Editing an antibody Fv against a chorismate mutase domain protein

The target is a chorismate mutase domain-containing protein from Micrococcales.

Target sequence (residues cited without a prefix): MTHPSPVGSEPLADIRTAIDRIDEDIIGLIGVREGWVEAAGKAKALSTEVVVETVDAPARVRQVIEVARARAAAAGASEDVVEATYRAMIGAFIELERGVHRTATEQS

Starting Fv (heavy H: and light L:, each numbered sequentially): VH: QVQLQQSGPELVRPGVSVKISCKGSGYTFADYYMHWVKQSHAESLEWIGVIDLEYRAANYNQKFKDKATMTVDISSSTAYLELARLTSEDSAIYYCARFNFVYFALAYWGQGTLVTVSS VL: DIVMTQTPKFLLVSAGDKVTITCKASQSIGNYLTWYQQKPGQSPKLLIYYAKSRYTGVPDRFTGSGYGTDFTFTISTVQAEDLAVYFCQQDSSNLLTFGGGTKVEIK

Computed backbone of the complex, before any changes:
Amino acid sequence: MTHPSPVGSEPLADIRTAIDRIDEDIIGLIGVREGWVEAAGKAKALSTEVVVETVDAPARVRQVIEVARARAAAAGASEDVVEATYRAMIGAFIELERGVHRTATEQS
Amino acid sequence: QVQLQQSGPELVRPGVSVKISCKGSGYTFADYYMHWVKQSHAESLEWIGVIDLEYRAANYNQKFKDKATMTVDISSSTAYLELARLTSEDSAIYYCARFNFVYFALAYWGQGTLVTVSS
Amino acid sequence: DIVMTQTPKFLLVSAGDKVTITCKASQSIGNYLTWYQQKPGQSPKLLIYYAKSRYTGVPDRFTGSGYGTDFTFTISTVQAEDLAVYFCQQDSSNLLTFGGGTKVEIK
Repeated sequence: MTHPSPVGSEPLADIRTAIDRIDEDIIGLIGVREGWVEAAGKAKALSTEVVVETVDAPARVRQVIEVARARAAAAGASEDVVEATYRAMIGAFIELERGVHRTATEQS
Repeated sequence: QVQLQQSGPELVRPGVSVKISCKGSGYTFADYYMHWVKQSHAESLEWIGVIDLEYRAANYNQKFKDKATMTVDISSSTAYLELARLTSEDSAIYYCARFNFVYFALAYWGQGTLVTVSS
Repeated sequence: DIVMTQTPKFLLVSAGDKVTITCKASQSIGNYLTWYQQKPGQSPKLLIYYAKSRYTGVPDRFTGSGYGTDFTFTISTVQAEDLAVYFCQQDSSNLLTFGGGTKVEIK
């Protein structure tokens, strides 16, 4: 998964092609992430009879964003761009996880 | 679209309890956290707590832990706030509000329920 | 508890004036600061989240800035419909707290 960096003279069509190739890798990793989020929802449904959670997901989100910003800085990426992207992704996956948990607990 | 409809105003005597409802529509009710907020005066907002509707877990502001009880009925898409042993200091407008993880904020609020405790 | 100190409590301004409201947190809250507008007889409405991001449909005249403990909310050119109480709120822990509010009136 190595992608060239621009040198500043590329035509717009070549730039768009490079971004499209990166987008394939991003979407592939989102798919992998989804599989693990589904596993988390199912695992939480299997935790029968025990109320093991306080309302703690906001704390986990804050920690994930803190790490994501630090990784963005280390990679030379815009921290604000990475934070905005992660917040949208995490929000969507939290909804997905909760739907998976609901289905698993309802014995479909 | 997204709507939070609260129960009507309550005029009660000191010492009784009141139970306020908040019915959500236009979205999957259990996907979101519900917060409760007290407004005693135009410039006084206090957070009461949050309830996770899917896992039925709750965090209370310690100030309200002996006053307020948050519950939920998923089948009717309704959240409840019960206030116990009311005094005149409990007279306020009470709001439900929906938390959104993308914004990390309370983006949708109910219309408020006025509770008046006669002194 | 994280105390949010909001100033001023009251502003009387003319249409077209710039309004500036500040909130100071008693400890760092990162960017977990939200601004709400509450018009008379209405519920609070979300204006700004993550200290500086405008919520959908919020006009460009509303801006937020700050990080850590010191936050600023600005209405660049106030309009008659901006008559409201404005609140800041923090969510950097499991305990939410609000600022004391700023009532903005327009002559």

The structures and binding effects here are model predictions, and experiments might show something different.

The first trial combines H:F101T, L:Y32T, L:Y50K and L:N94M. H:Phe101 in CDR-H3 rests against Ala57, Pro58, Val61 and Ile94; both tyrosines hydrogen-bond to Arg87, and L:Asn94 to Arg62. Computed binding goes down sharply, and the Fv cannot be placed reliably. Threonine is probably too small for that hydrophobic patch, though any of the edits could contribute.

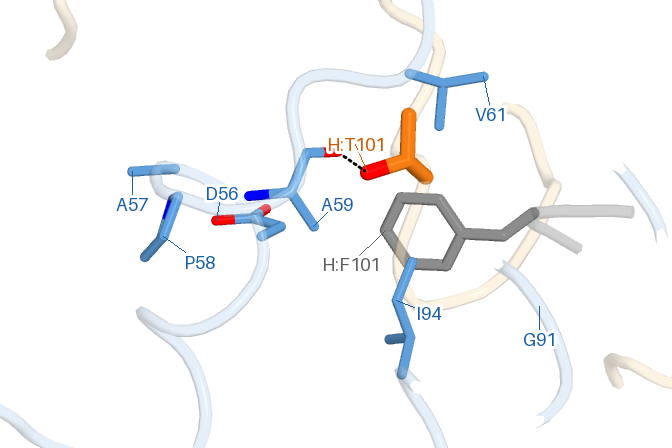
H:F101T near Ala57, Pro58, Val61 and Ile94, with the old side chain gray, the new one orange and target residues blue. Here and below, any dashes link polar atoms that lie close in one sampled model; the text follows the consensus of the predictions, so the two can differ.

Next come H:E54Y, H:A57T, H:V102W and L:Y50D. In CDR-H2, H:Glu54 bonds to His101 and Arg102, and H:Ala57 touches Thr54 and Val55; H:Val102 grazes Gly91, and L:Tyr50 meets Arg87. The set is predicted to weaken binding greatly, leaving no dependable pose. A lost salt bridge and added bulk are both plausible causes.

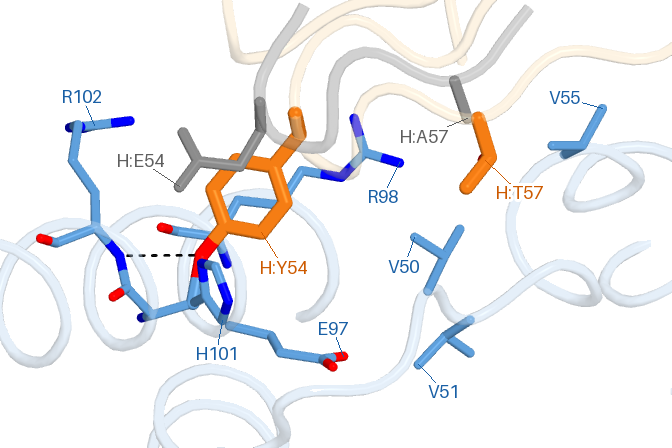
H:E54Y and H:A57T with Val55, Arg98, His101 and Arg102.

Trial 3 makes H:Y32G, H:L53F, L:Y50S and L:S93T. H:Tyr32 in CDR-H1 hydrogen-bonds to Glu95 and L:Tyr50 to Arg87, while H:Leu53 and L:Ser93 only brush Arg98 and Arg62, respectively. Computed binding goes down. Serine still bonds to Arg87, but the Glu95 bond disappears and H:Ala30 and H:Glu54 lose contacts with Arg98, suggesting that the heavy loops settle less well.

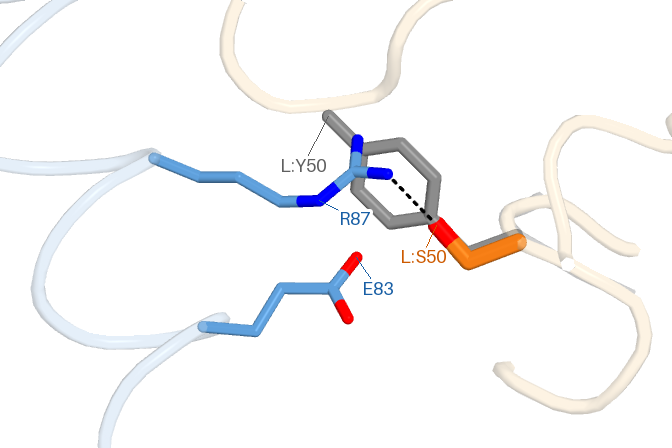
L:Y50S beside Glu83 and Arg87.

In trial 4 the edits are H:T28S, H:A30S, H:Y55F and L:S93D. H:Thr28 skims Arg102, the H:Ala30 backbone binds Arg98, H:Tyr55 lies against Lys44 and His101, and L:Ser93 skims Arg62. Computed binding is essentially unchanged, so the parent sequence stays. H:Phe55 keeps a ring against His101, H:Ser28 bonds to Arg102, and H:Glu54 switches its salt bridge from Arg102 to Arg98, apparently an even exchange.

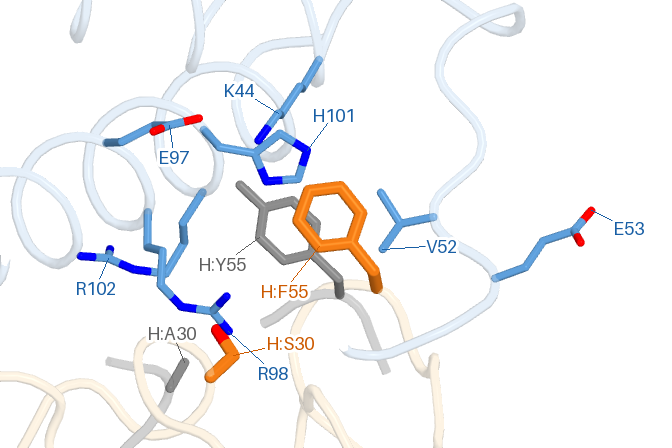
H:Y55F and H:A30S with Lys44, Val52, Arg98 and His101.

Trial 5 tries H:Y55W and H:F101E, replacing the rings against His101 and the Pro58 patch, plus L:S92G and L:S93Q in CDR-L3, where the L:Ser92 backbone binds Arg62. They are predicted to impair binding severely, and no convincing complex forms. Burying a carboxylate among hydrophobic residues is a likely cost.

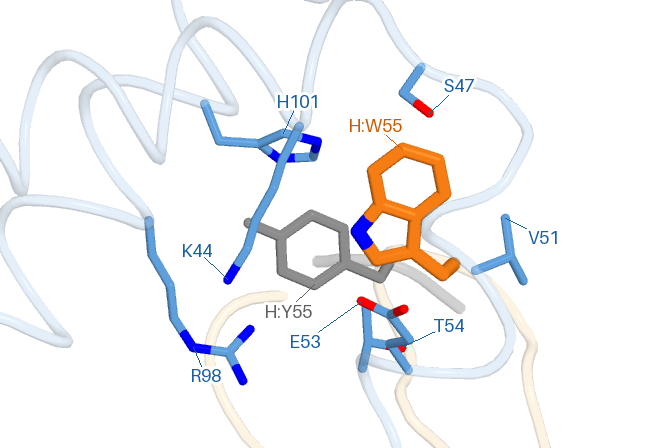
H:Y55W near Lys44, Arg98 and His101.

H:D52L, H:Y55R, H:F101M and L:Y50H follow. H:Asp52 in CDR-H2 forms a salt bridge with Arg98, and the three aromatics cover His101, Pro58 and Arg87, respectively. Computed binding falls steeply, with the pose left uncertain. Leucine cannot pair with Arg98, and an arginine near Lys44 may be repelled.

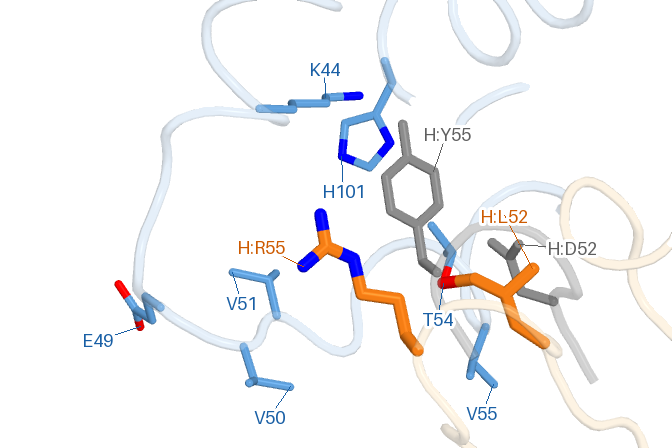
H:Y55R and H:D52L with Lys44, Thr54, Val55 and His101.

Trial 7 brings together H:D31Y, H:Y55E, H:A57F and L:Y50D. H:Asp31 pairs with Arg102 but sits near the like-charged Glu95; the others touch His101, Val55 and Arg87, respectively. The combination is predicted to weaken binding heavily. There is no trustworthy pose to explain it, though CDR-H2 may miss its ring at 55 or lack room for one at 57.

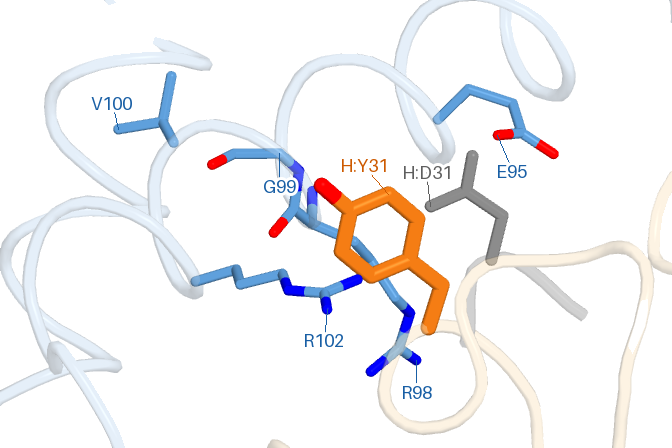
H:D31Y near Glu95, Arg98 and Arg102.

Trial 8 carries H:Y32I, H:Y33E, H:F101W and L:S92R. H:Tyr32 bonds to Glu95, H:Tyr33 and H:Phe101 flank Pro58, and L:Ser92 holds Arg62 through its backbone. Computed binding drops a long way, and the docking is unresolved. Charge at H:33 and an arginine facing Arg62 both look unfavorable, so tryptophan cannot be judged alone.

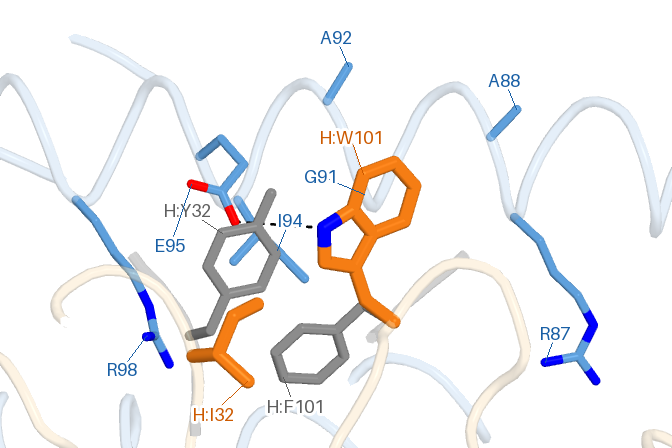
H:F101W and H:Y32I with Gly91, Ile94, Glu95 and Arg98.

Trial 9 pairs H:Y33D with L:N94D. The CDR-H1 tyrosine covers Val55 and Pro58, and the CDR-L3 asparagine hydrogen-bonds to Arg62. The pair is predicted to impair binding greatly, with no reliable placement. Aspartate could suit Arg62, but is probably a poor partner for valine and proline.

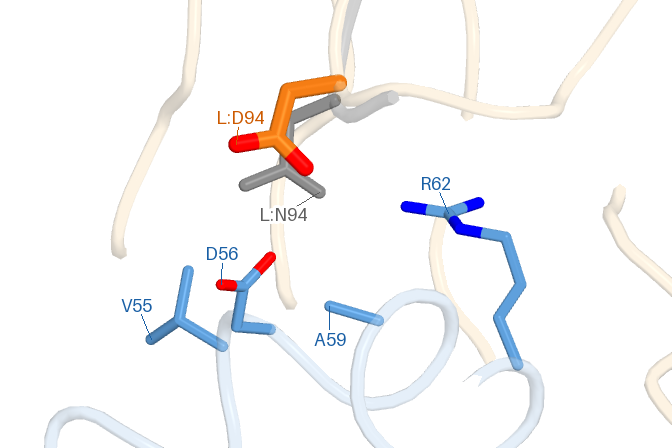
L:N94D near Ala59 and Arg62.

Trial 10 edits the same tyrosine and asparagine, with H:Y33L and L:N94D. This is predicted to improve binding, and the variant becomes the parent sequence. Leucine keeps the Val55 and Pro58 contacts, while L:Asp94 makes a salt bridge with Arg62. Only H:33 differs from trial 9, so that position appears to need a hydrophobic side chain; how the gain divides between the two edits is unknown.

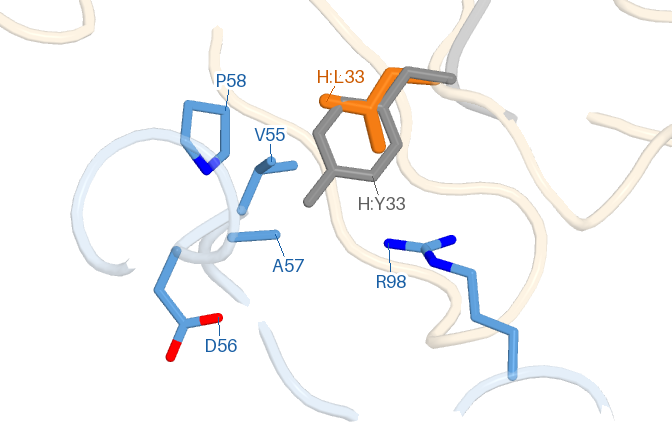
H:Y33L with Val55, Pro58 and Arg98.

Trial 11 adds H:A30N, H:Y55F, L:S53K and L:S93D. The H:Ala30 backbone binds Arg98, H:Tyr55 now also bonds to Glu97, and the serines make little or no contact. Computed binding holds level, and the edits are not kept. The backbone bond survives and phenylalanine still lies against Lys44, Arg98 and His101, so the ring seems to matter more than its hydroxyl.

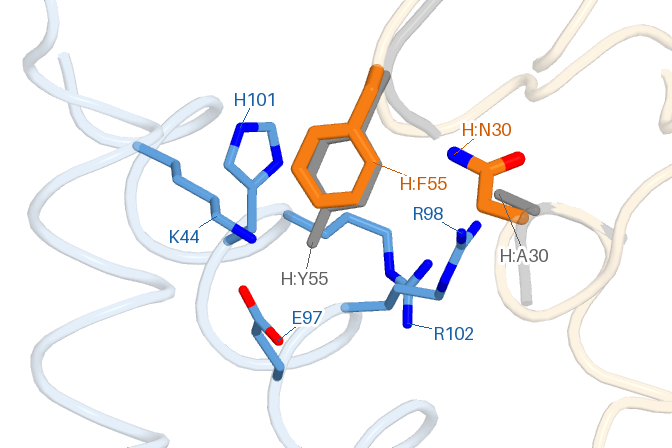
H:Y55F and H:A30N with Lys44, Glu97, Arg98 and His101.

Then come H:L33F, H:F104Y, L:Y32H and L:D94R. H:Leu33 covers Val55 and Pro58, and H:Phe104 in CDR-H3 meets Pro58, Val61 and Arg62; L:Tyr32 leans on Arg62 and Arg87, and L:Asp94 pairs with Arg62. Computed binding goes far down, without a credible pose. Reversing the charge beside Arg62 is the clearest suspect.

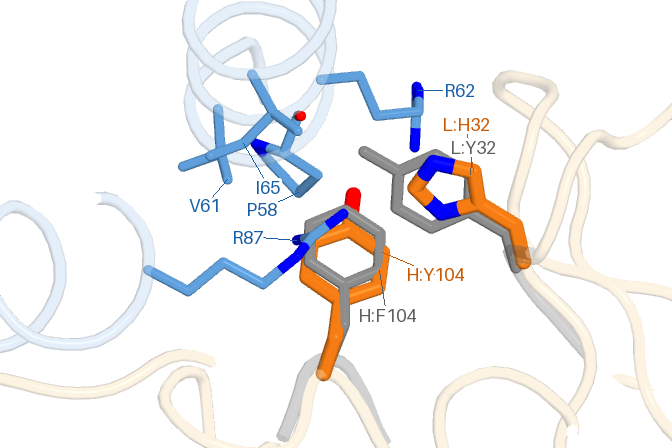
H:F104Y and L:Y32H laid onto the parent's pose, with Pro58, Val61, Arg62 and Arg87.

Trial 13 makes H:D31N, H:A57G, H:A58I and L:S93T. H:Asp31 sits between Glu95 and Arg102, H:Ala57 touches the Val52–Val55 loop, H:Ala58 skirts it, and L:Ser93 grazes Arg62. The edits are predicted to strengthen binding and all carry forward. H:Asn31 hydrogen-bonds to Arg102 and presumably relieves repulsion from Glu95. H:Ile58 bonds backbone to backbone with Glu53, perhaps helped by the neighboring glycine, and the L:Thr93 backbone binds Arg62.

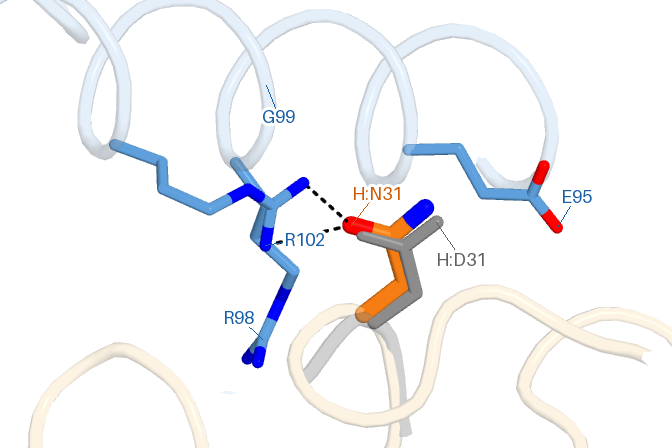
H:D31N with Glu95, Arg98 and Arg102.

In trial 14 the edits are H:N100D, L:Y50A, L:D91S and L:L96Y. H:Asn100 and L:Leu96 have no lasting target contact, L:Tyr50 in CDR-L2 holds Arg87, and L:Asp91 forms a salt bridge with Arg62. Computed binding goes up, giving a new parent sequence. Arg87 slips from L:50 and L:Tyr32 and bonds to the H:Val102 backbone; L:Ser91 keeps only a backbone bond to Arg62, and L:Tyr96 brushes Pro58. The contacts do not readily explain the gain, but L:Tyr50 is evidently dispensable here.

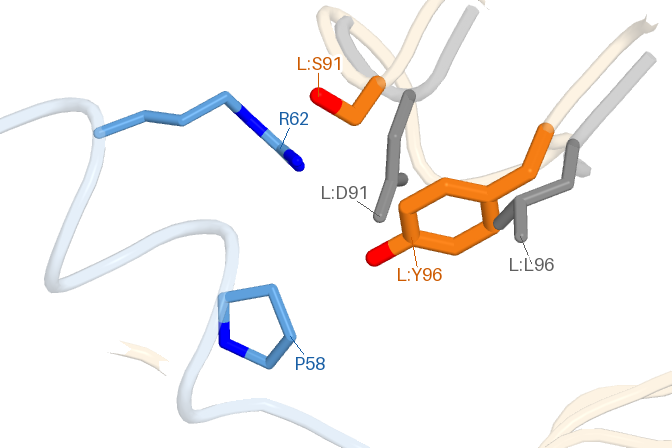
L:D91S and L:L96Y beside Pro58 and Arg62.

Trial 15 combines H:A107D, L:G30N, L:Y32W and L:S92A. H:Ala107 and L:Gly30 make no stable contact, L:Tyr32 in CDR-L1 rests on Arg62, and the L:Ser92 backbone binds it. The set is predicted to improve binding and is kept. L:Trp32 spans Arg62, Ile65 and Arg87, and both it and L:Asn30 hydrogen-bond to Glu66. Alanine preserves the backbone bond, and H:Asp107 stays off the target. The wider CDR-L1 footprint probably outweighs the loss of the H:Tyr32 bond to Glu95.

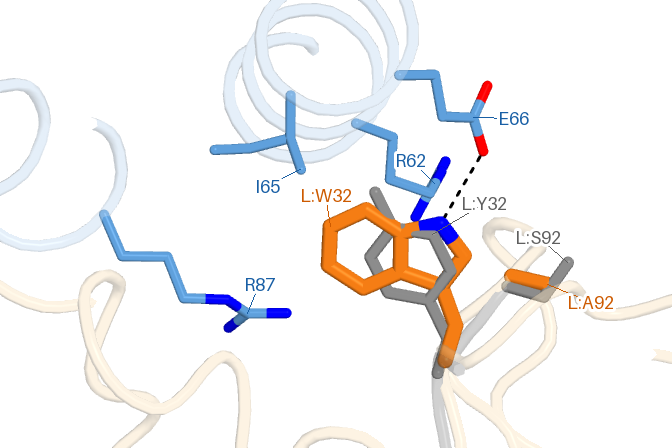
L:Y32W and L:S92A with Arg62, Ile65, Glu66 and Arg87.

H:Y55L, L:N30K, L:W32R and L:A92Q come next, replacing the ring against His101, the Glu66 partners and the alanine at Arg62. They are predicted to weaken binding drastically, and the pose becomes indeterminate. Although Glu66 might welcome positive charge, an arginine at L:32 would face Arg62 and Arg87, and aromatic packing is probably lost on both chains.

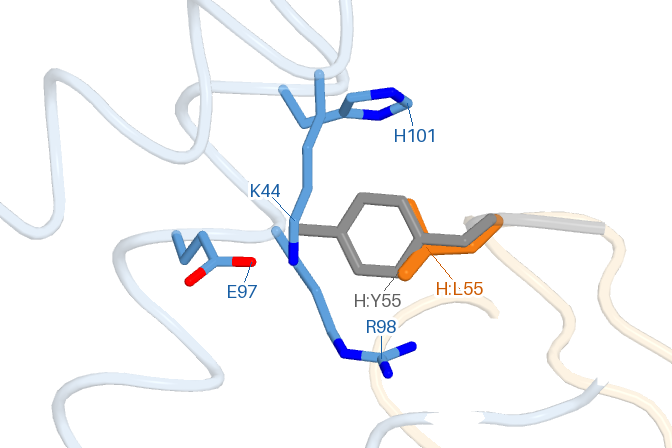
H:Y55L laid onto the parent's pose, with Lys44, Glu97, Arg98 and His101.

Trial 17 makes H:N31H, H:Y32Q, H:D52Y and H:F104D. H:Asn31 bonds to Arg102, H:Tyr32 skims Glu95, H:Asp52 pairs with Arg98, and H:Phe104 covers Pro58, Val61 and Arg62. Computed binding goes down markedly. H:His31 and H:Gln32 bond to Glu95, H:Tyr52 reaches Val55, and H:Asp104 pairs with Arg62. These additions apparently cannot repay the lost Arg98 salt bridge and hydrophobic cover.

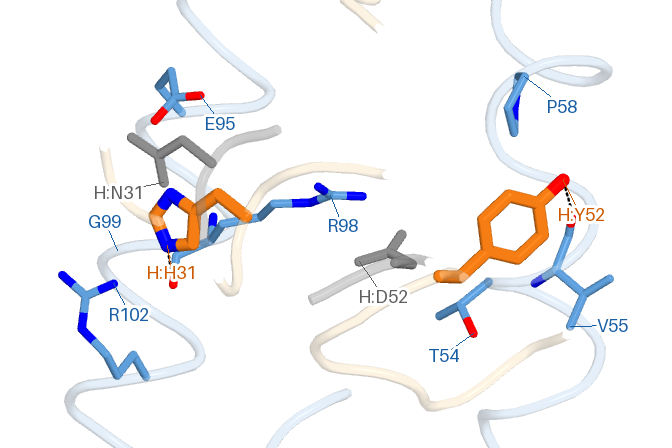
H:N31H and H:D52Y with Val55, Glu95, Arg98 and Arg102.

Trial 18 changes only H:D52N and H:F104G, at the same Arg98 salt bridge and Pro58–Val61 contact. The pair is predicted to impair binding severely. H:Asn52 turns to Thr54, glycine leaves the patch, and H:Leu33, H:Val50 and H:Asn59 lose contacts with Val55. One or both positions likely anchor the interface, but this trial cannot separate them.

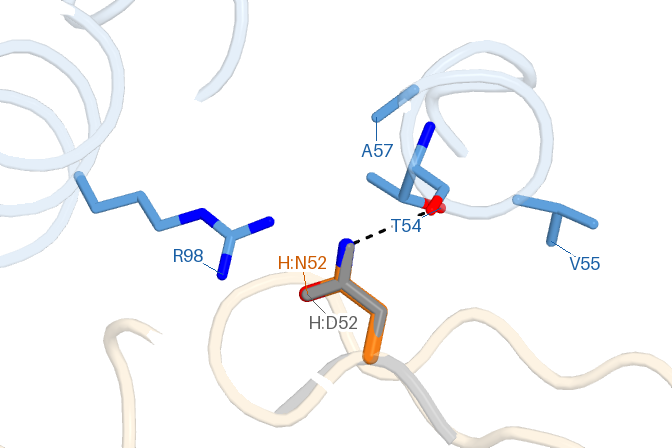
H:D52N with Thr54, Val55 and Arg98.

The best design is that of trial 15, which accumulates the edits of trials 10, 13, 14 and 15. It has a confidently modelled interface and is predicted to bind far better than the start.

Final sequence: VH: QVQLQQSGPELVRPGVSVKISCKGSGYTFANYLMHWVKQSHAESLEWIGVIDLEYRGINYNQKFKDKATMTVDISSSTAYLELARLTSEDSAIYYCARFDFVYFALDYWGQGTLVTVSS VL: DIVMTQTPKFLLVSAGDKVTITCKASQSINNWLTWYQQKPGQSPKLLIYAAKSRYTGVPDRFTGSGYGTDFTFTISTVQAEDLAVYFCQQSATDLYTFGGGTKVEIK

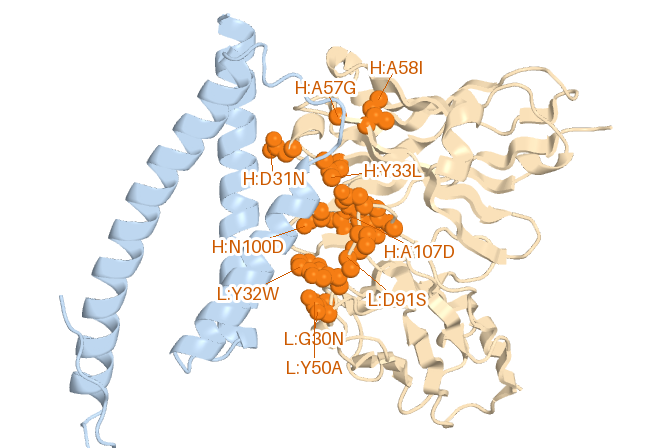
The final complex, with the target pale blue, the binder pale orange and side chains that differ from the start as orange spheres.

The predictions favor a hydrophobic center bordered by polar partners. Val55, Pro58, Val61 and Ile94 are covered by leucine at H:33, valine at H:50 and phenylalanines at H:101 and H:104. Arg98 and Arg102 suit the carboxylates of H:Asp52 and H:Glu54, with neutral asparagine at H:31 near Glu95, and an aromatic six-membered ring at H:55 against His101. Glycine at H:57 and isoleucine at H:58 accompany backbone pairing with Glu53. On the light chain, the predictions favor aspartate at L:94 and backbone bonds from L:91 and L:92 to Arg62, with tryptophan at L:32 and asparagine at L:30 reaching Glu66. L:Asn31 and L:Lys52 hold Glu83 and Asp80 throughout the start and final models.

They disfavor charged or tiny side chains over the hydrophobic center, positive charge facing Arg62, and removal of the CDR-H2 acids. Most of these preferences are inferred from grouped edits; the cleanest comparison is leucine over aspartate at H:33.